# Nanobody substitutions against a C-terminal sorting domain

## Which surface does the binder cover?

The binder lies across one face of the target, where a greasy patch in a loop meets the exposed side of neighboring strands. The target is the secretion system C-terminal sorting domain-containing protein from Neptunitalea chrysea, and the binder is a nanobody. Structures and outcomes alike are computed by a structure prediction model; nobody has measured binding.

Target: MNISQLHTPINYSSDCALGVDVVEGNQTIAVYPNPTSNFITIDTPMDIDYIELYDLTGRKLNTFYTGFEKLPLDCAKGTYLLKMYASVLETKKVVVR

Starting nanobody: EVQLVESGGGVVQPGGSLRLSCAASGSFSSINVMAWYRQAPGKQRELVALIFGEDVTDSADSVKGRFTISRVNAKDTVYLQMNSLRPEDTALYYCYMLDFGYPGTPTYWGQGTLVTVSS

A model of the two together, with the target as the first chain:
Amino acid sequence: MNISQLHTPINYSSDCALGVDVVEGNQTIAVYPNPTSNFITIDTPMDIDYIELYDLTGRKLNTFYTGFEKLPLDCAKGTYLLKMYASVLETKKVVVR
Amino acid sequence: EVQLVESGGGVVQPGGSLRLSCAASGSFSSINVMAWYRQAPGKQRELVALIFGEDVTDSADSVKGRFTISRVNAKDTVYLQMNSLRPEDTALYYCYMLDFGYPGTPTYWGQGTLVTVSS
Repeated sequence: MNISQLHTPINYSSDCALGVDVVEGNQTIAVYPNPTSNFITIDTPMDIDYIELYDLTGRKLNTFYTGFEKLPLDCAKGTYLLKMYASVLETKKVVVR
Repeated sequence: EVQLVESGGGVVQPGGSLRLSCAASGSFSSINVMAWYRQAPGKQRELVALIFGEDVTDSADSVKGRFTISRVNAKDTVYLQMNSLRPEDTALYYCYMLDFGYPGTPTYWGQGTLVTVSS
């Protein structure tokens, strides 16, 4: 269970896809596909404790403790935030189409 | 600590327009949602509109087509342009921020600015 890329700045495409590209010499958490229709993969060498999925109003929709190779995003089309708790907190925007 | 200061409220006739501003100051991450809520007398506080970044927005059905939320990334200010105002839009309007860049996802409220729509 690994996520290879992370980081504070996240690039995001214009139609509610990932709006901030995570670009660092030490990016460690990657999230793909983004946009997605049904699932995402978290790719990182970090040990992820758990992941929280939020809508933009701050409502927590799910918490994932395992299965980061294929996280099901069973939610309506829209923009969401994925908070990943490891040695540090990382937050990424995820778009479901 | 984040402080949110609203301005732009006032008294306006039905069909009129107002523009609310919310200036954010303090220490907050770039991964935040800003929003406007309102509370009319005797009612629960309700979401009016929210914005993430400059272009991801949503608004309540009751204000659709009439209210527009906006934000410039170089400024820590969010606006609510309110057009075609109706008496039922009379409420105390609050600025709100939800900061997804921190554990616990801290939230902040402004003090509110009053909008009165009456003839």

Residues are numbered sequentially along each chain. In the starting model, CDR1 and CDR2 supply V33, L50 and F52, which gather around target L56; F52 also reaches target L81 and K93. V56 rests on target T79, and I31 on target T91. In CDR3, L98 covers target T57 and G58, F100 sits among target Y54, G58 and L81, and P103 touches target L89. T105 hydrogen-bonds to target K83.

Each mutant is compared with the parent, the best design so far. A mutant predicted to bind better becomes the next parent; otherwise the parent stays.

## I31D, F52L, G104D and T105V

Give me a call on I31D, F52L, G104D and T105V together: keep, cut, or indifferent? Cut; predicted binding worsens. The binder settles in a different pose, with D31 against target I10 and L52 against target H7 and P9. V105 packs on target Y54 but loses T105's hydrogen bond to target K83, probably a cost, since valine's side chain cannot form one.

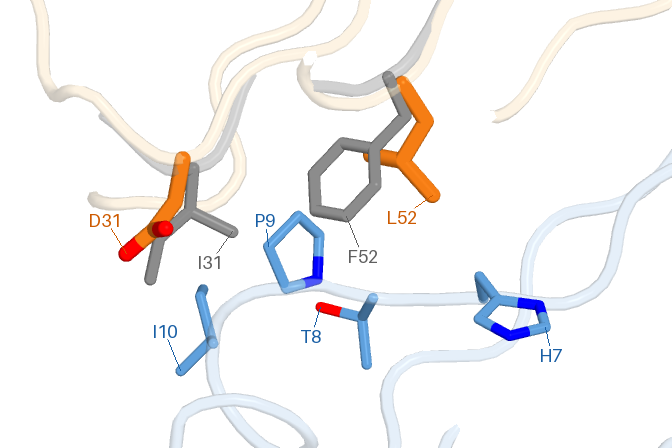
I31D and F52L near target residues H7, T8, P9 and I10, with the old side chains gray, the new ones orange and the target blue. The close-ups each come from a single predicted structure, whose polar contacts are dashed; a bond that most other predictions lack is treated as absent in the text.

## F52L, D55G and L98Y

Does the binder bind the target better with F52L, D55G and L98Y? No, worse, according to the model. Y98 actually gains contacts, hydrogen-bonding to the backbone of target D55, L56 and G58. L52 keeps only target L56, and residue 55 touches nothing steadily before or after. The pose shifts, and F100 loses its backbone hydrogen bond to target T91, which may outweigh the gains.

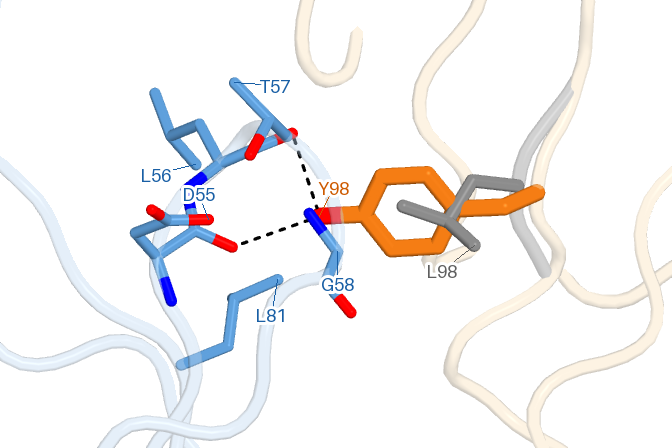
L98Y beside target residues D55, L56, T57, G58 and L81.

## F52Y, G104I and T105S

Do F52Y, G104I and T105S improve binding, or are they a liability? They're a liability, the model predicts. Yet Y52 keeps F52's three target neighbors, L56, L81 and K93, and S105 keeps the hydrogen bond to target K83. I104 only grazes that lysine, much as G104 does. The visible loss is again F100's backbone hydrogen bond to target T91, so the shifted pose is a likelier culprit than any lost side-chain contact.

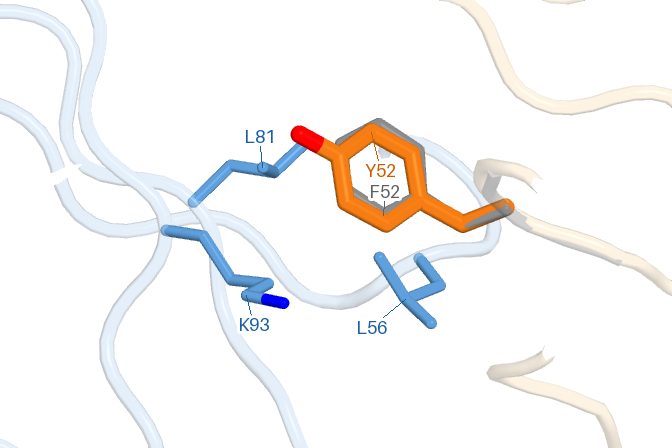
F52Y beside target residues L56, L81 and K93.

## V33Q, F100N, G101M and G104Y

Give me a call on V33Q, F100N, G101M and G104Y: keep, cut, or indifferent? Cut; predicted binding worsens greatly. The model finds no reliable placement for this mutant, so only the parent's contacts can be read. There, V33 packs on target L56 and F100 on target Y54, G58 and L81. Small, polar N100 is probably a poor stand-in for a large aromatic ring, though four substitutions share the result.

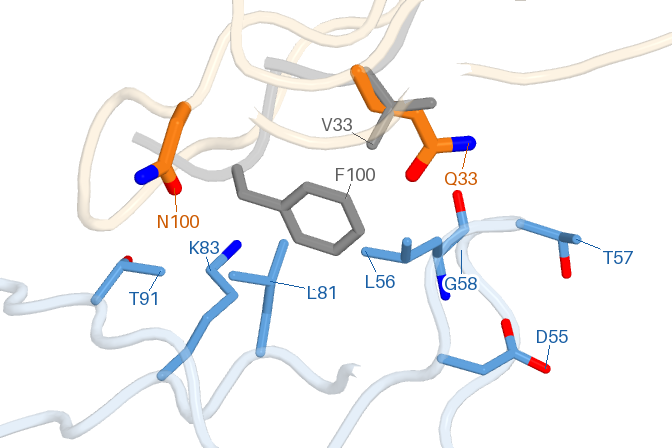
F100N and V33Q laid onto the earlier pose, near target residues D55, L56, T57, G58, L81, K83 and T91.

## D55M, L98E, F100N and G104R

Does the binder bind the target better with D55M, L98E, F100N and G104R? No, far worse by prediction, and again without a dependable pose. In the parent, L98 covers target T57 and G58 beside F100's aromatic contacts, while D55 has no steady partner. Swapping two greasy CDR3 residues for a charged one and a polar one likely weakens the hydrophobic contact, but the model can't say which swap matters more.

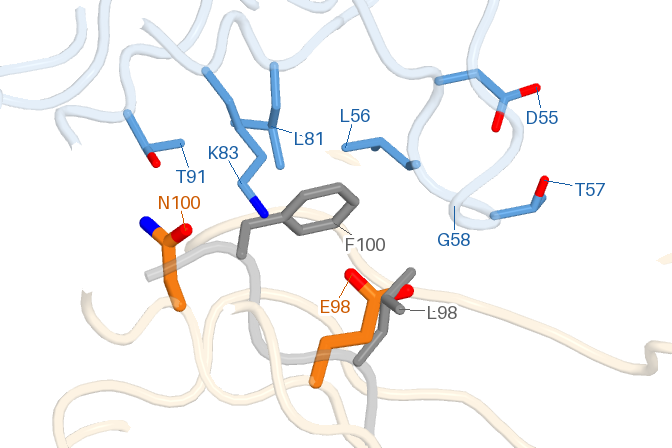
F100N and L98E laid onto the earlier pose, near target residues D55, L56, T57, G58, L81, K83 and T91.

## V33I, L50N and V56A

Do V33I, L50N and V56A improve binding, or are they a liability? They're a serious liability in the model's view. I33 gains target L81, and N50 still packs on target L56, but its polar side chain probably suits that greasy neighbor less well than leucine. A56 is smaller and makes only slight contact where V56 packs on target T79. F52 also loses target L56 as the pose shifts.

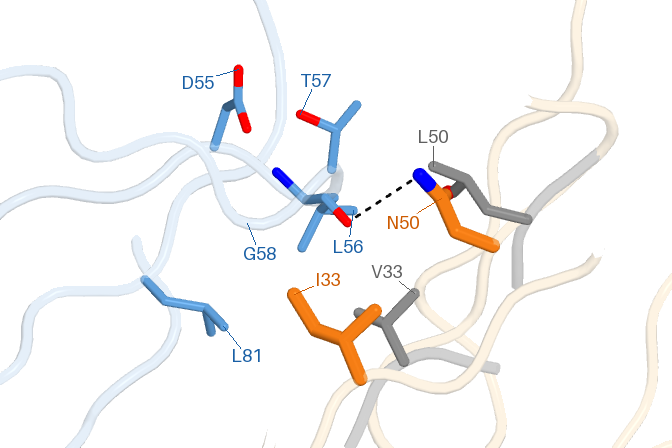
V33I and L50N beside target residues D55, L56, T57, G58 and L81.

## F52L, P103R and G104D

Give me a call on F52L, P103R and G104D: keep, cut, or indifferent? Keep; binding is predicted to improve, and this mutant becomes the parent. P103 only packs on target L89. R103 keeps that contact, adds target Y85, and hydrogen-bonds through its side chain to the backbone of target A86; its own backbone bonds to target K83 and Y85. Arginine's long, polar side chain plausibly helps here. L52 retains only target K93, and D104 has no steady contact, so neither shows an obvious benefit.

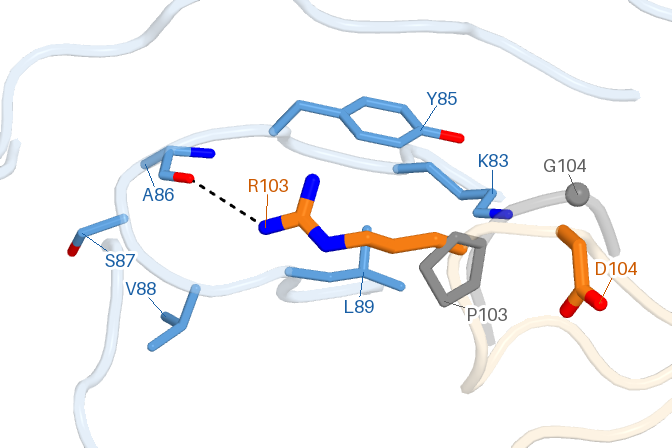
P103R and G104D beside target residues K83, Y85, A86, S87, V88 and L89.

## V33I, F100Q and T105Y

Does the binder bind the target better with V33I, F100Q and T105Y? No, far worse, the model expects, and it offers no trustworthy pose to inspect. The parent's F100 packs on target Y54, L81 and K83, while T105 hydrogen-bonds to K83. Q100 is polar and lacks an aromatic ring, a likely mismatch, but the larger Y105 could contribute too.

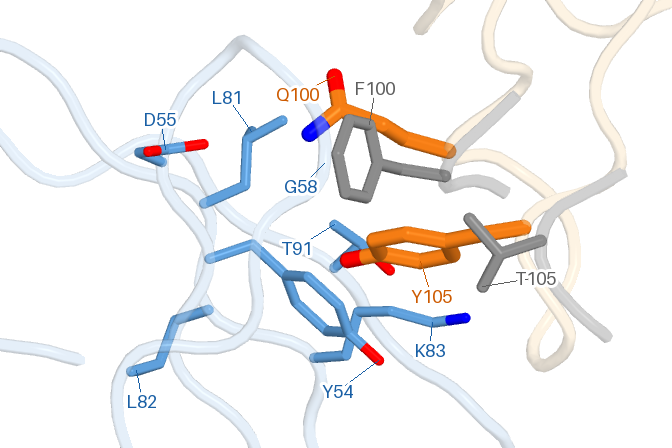
F100Q and T105Y laid onto the earlier pose, near target residues Y54, D55, G58, L81, L82, K83 and T91.

## V33M, L50W, F100I and R103Y

Do V33M, L50W, F100I and R103Y improve binding, or are they a liability? They're a large liability by prediction, with the mutant's placement unresolved. I100 stays greasy but loses the aromatic ring, and Y103 lacks the positive charge and length of R103. Either could hurt. M33 and W50 also replace residues that pack on target L56 in the parent, so blame cannot be divided.

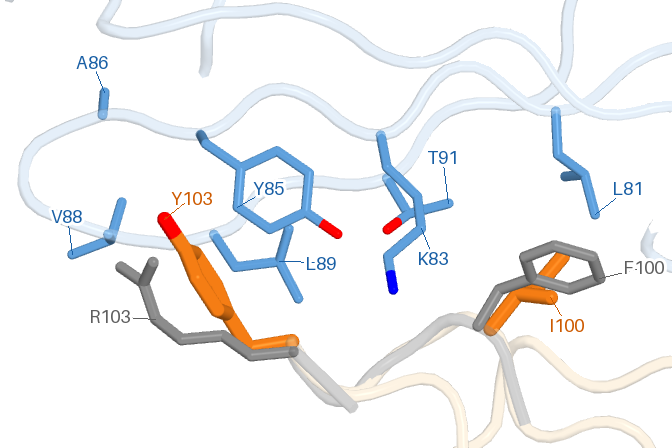
F100I and R103Y laid onto the earlier pose, near target residues L81, K83, Y85, A86, V88, L89 and T91.

## E54G, R103P and D104S

Give me a call on E54G, R103P and D104S: keep, cut, or indifferent? Cut; predicted binding falls sharply. P103 keeps a backbone hydrogen bond to target K83 but loses everything R103 has at target Y85, A86 and L89. Proline's side chain cannot hydrogen-bond, which probably accounts for part of the drop. S104 grazes target K83, and residue 54 has no steady contact in either design.

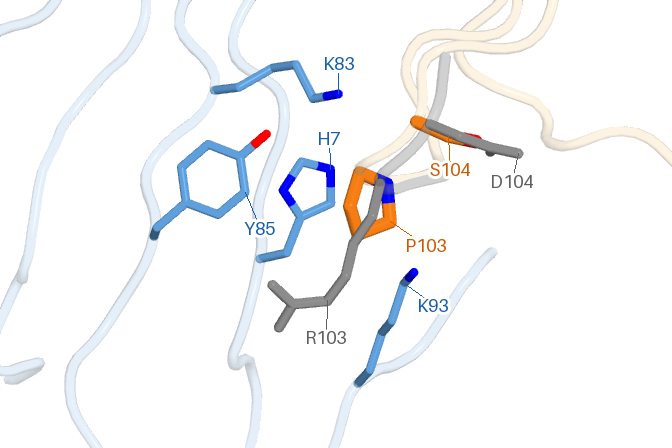
R103P and D104S beside target residues H7, K83, Y85 and K93.

## V56T, Y102R and T105V

Does the binder bind the target better with V56T, Y102R and T105V? No, the model predicts much worse binding, in a different pose. T56 loses V56's packing on target T79. V105 packs on target Y54 but gives up the hydrogen bond to target K83, which its side chain cannot make. R102 keeps its backbone hydrogen bond to K83, so that contact doesn't explain the fall.

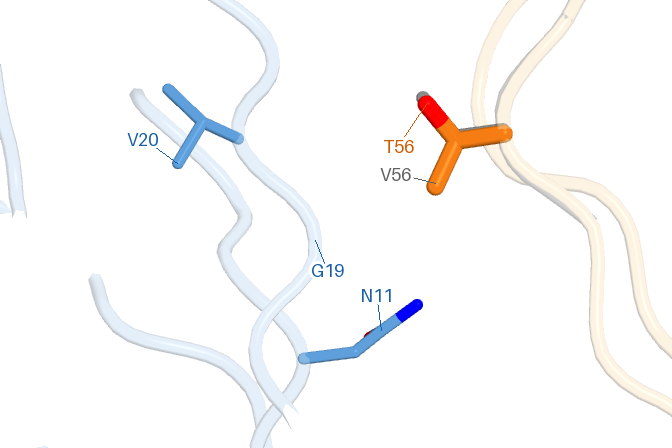
V56T beside target residues N11, G19 and V20.

## L52F, E54T, R103P and D104S

Do L52F, E54T, R103P and D104S improve binding, or are they a liability? They're a heavy liability, the model suggests. F52 reaches more of the target than L52, packing on P9, L81 and K93. P103, however, only brushes target Y85, and R103's hydrogen bonds disappear. That loss is a reasonable suspect, although four substitutions and a shifted pose come together.

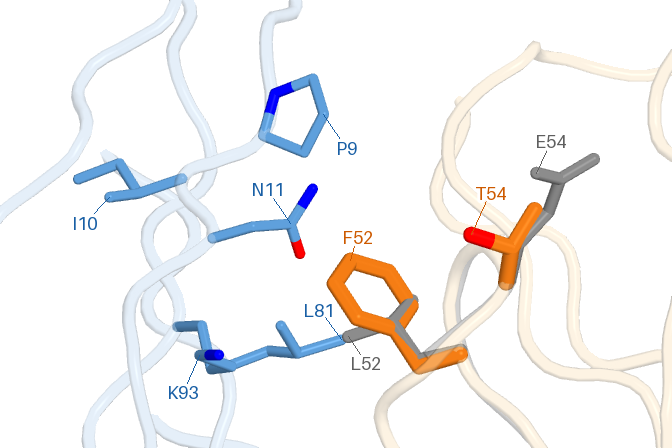
L52F and E54T beside target residues P9, I10, N11, L81 and K93.

## V33I, L50E and Y96K

Give me a call on V33I, L50E and Y96K: keep, cut, or indifferent? Cut; binding is predicted to worsen. I33 adds target L81 to L56, and L52 gains both of those leucines. E50 still packs on target L56, but a negative charge is probably unwelcome beside a greasy side chain. K96, like Y96, makes only passing contact with target T57.

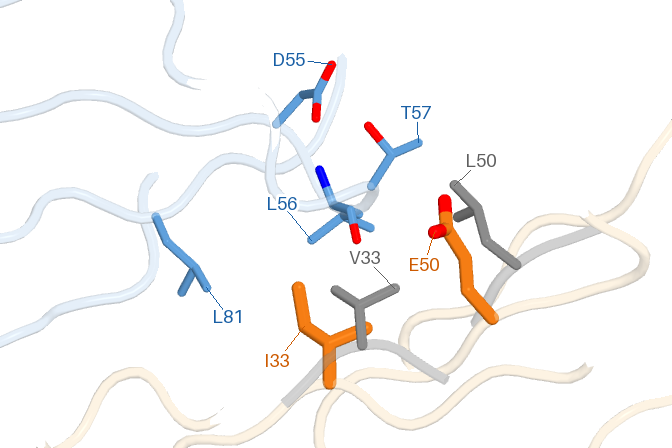
V33I and L50E beside target residues D55, L56, T57 and L81.

## V33Y, F100L, Y102E and R103S

Does the binder bind the target better with V33Y, F100L, Y102E and R103S? No, far worse in the prediction, and no pose is firm enough to interpret. L100 is greasy but not aromatic, while S103 is too short to replace R103's reach and carries no charge. Both changes probably matter, but Y33 and E102 arrive with them.

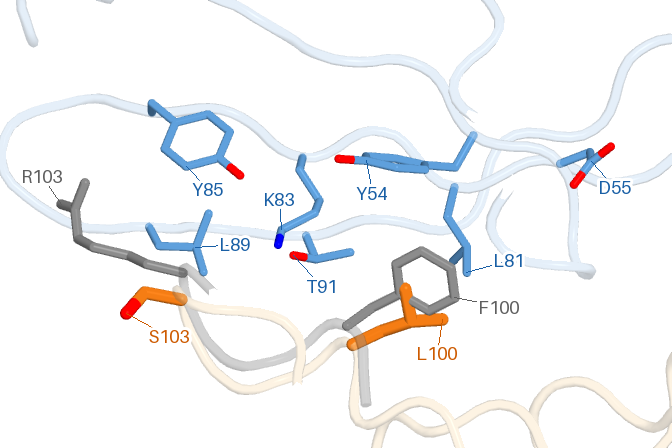
F100L and R103S laid onto the earlier pose, near target residues Y54, D55, L81, K83, Y85, L89 and T91.

## V33L, Y96S, F100L and R103S

Do V33L, Y96S, F100L and R103S improve binding, or are they a liability? They're a major liability as modelled, and the pose is again uncertain. L100 and S103 now come with L33, a closer match to V33 than tyrosine is, and the outcome is still poor. This fits a need for F100 and R103, without separating the two.

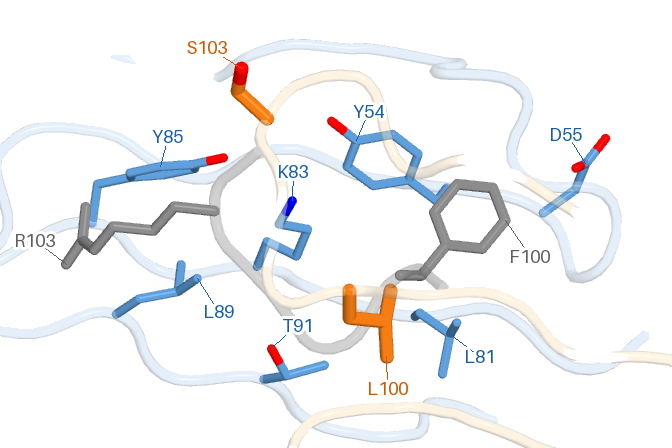
F100L and R103S near target residues Y54, D55, L81, K83, Y85, L89 and T91.

## V56D, D58Q, L98H and Y102R

Give me a call on V56D, D58Q, L98H and Y102R: keep, cut, or indifferent? Keep; predicted binding improves, and this mutant becomes the parent. V56 only packs on target T79. D56 keeps that contact, hydrogen-bonds to T79 and forms a salt bridge with target K93, a natural pairing of opposite charges. Q58 newly packs on target L56, H98 on target G58, and R102 keeps its backbone bond to target K83. R103 loses its contacts with target Y85, so the gain has a price, and no single substitution can claim it.

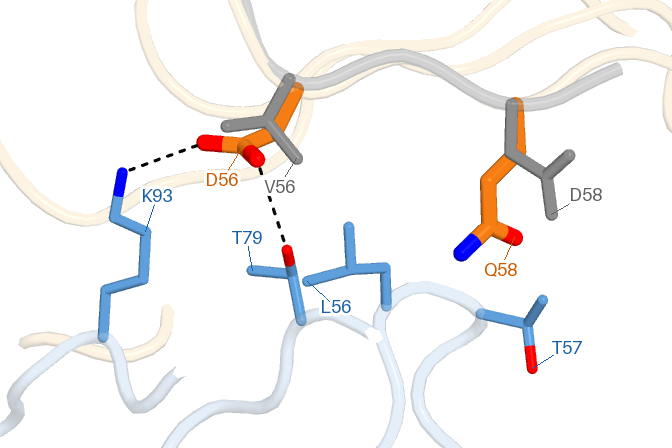
V56D and D58Q beside target residues L56, T57, T79 and K93.

## L50H, D56Q and R102H

Does the binder bind the target better with L50H, D56Q and R102H? No, far worse, by the model's estimate. Q56 still hydrogen-bonds to target T79, but it is uncharged and loses the salt bridge with target K93, a likely reason for the drop. H50 keeps target L56 but not T57, and Q58 lets go of L56. H102 retains the backbone bond to target K83.

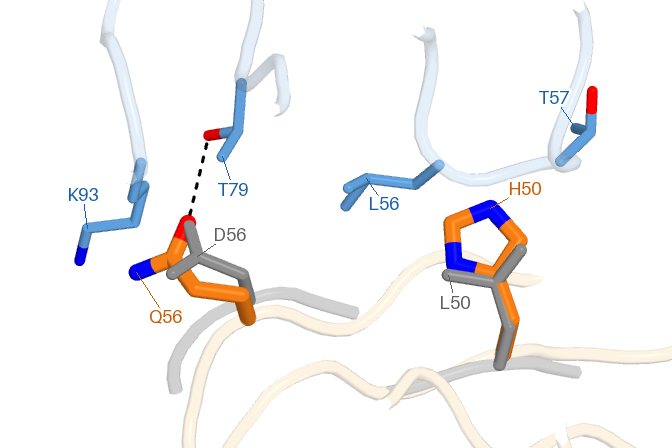
D56Q and L50H beside target residues L56, T57, T79 and K93.

## Which design finishes best?

It is the mutant carrying V56D, D58Q, L98H and Y102R on top of F52L, P103R and G104D. Its binding is predicted to be far better than the starting design's.

Final nanobody: EVQLVESGGGVVQPGGSLRLSCAASGSFSSINVMAWYRQAPGKQRELVALILGEDDTQSADSVKGRFTISRVNAKDTVYLQMNSLRPEDTALYYCYMHDFGRRDTPTYWGQGTLVTVSS

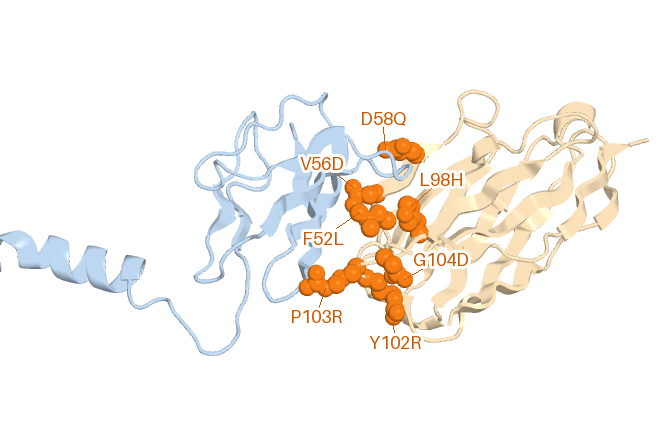
The whole final complex, with the target pale blue, the binder pale orange and the side chains that differ from the start shown as orange spheres.

## What does this target want from a binder?

What belongs at the center? The predictions favor F100, an aromatic side chain among target Y54, G58 and L81. N, Q, I and L all accompany large predicted losses, though never alone.

What should face target L56? Greasy V33 and L50 are the safest choices; every replacement tried at either position comes with a worse prediction. Position 52 is more forgiving: L serves in the final design, yet it also appears in weaker mutants.

Where does charge help? D56 suits target K93, and A, T and Q all fare worse there in their combinations. R103 suits the edge near target Y85, A86 and L89; P, Y and S each accompany a large predicted drop from the parent carrying it.

What about target K83? T105 is worth keeping for its hydrogen bond. V loses that bond, but S keeps it and still comes with a worse prediction, so the bond alone is not enough.

What should be avoided? The predictions speak against polar or charged replacements at 50 and 100, and against trading away R103 or D56. Positions 98 and 102 depend on context: H98 and R102 belong to the final design, but E at either position appears only in much weaker mutants. Because substitutions always arrive in groups, these are preferences to test, not rules.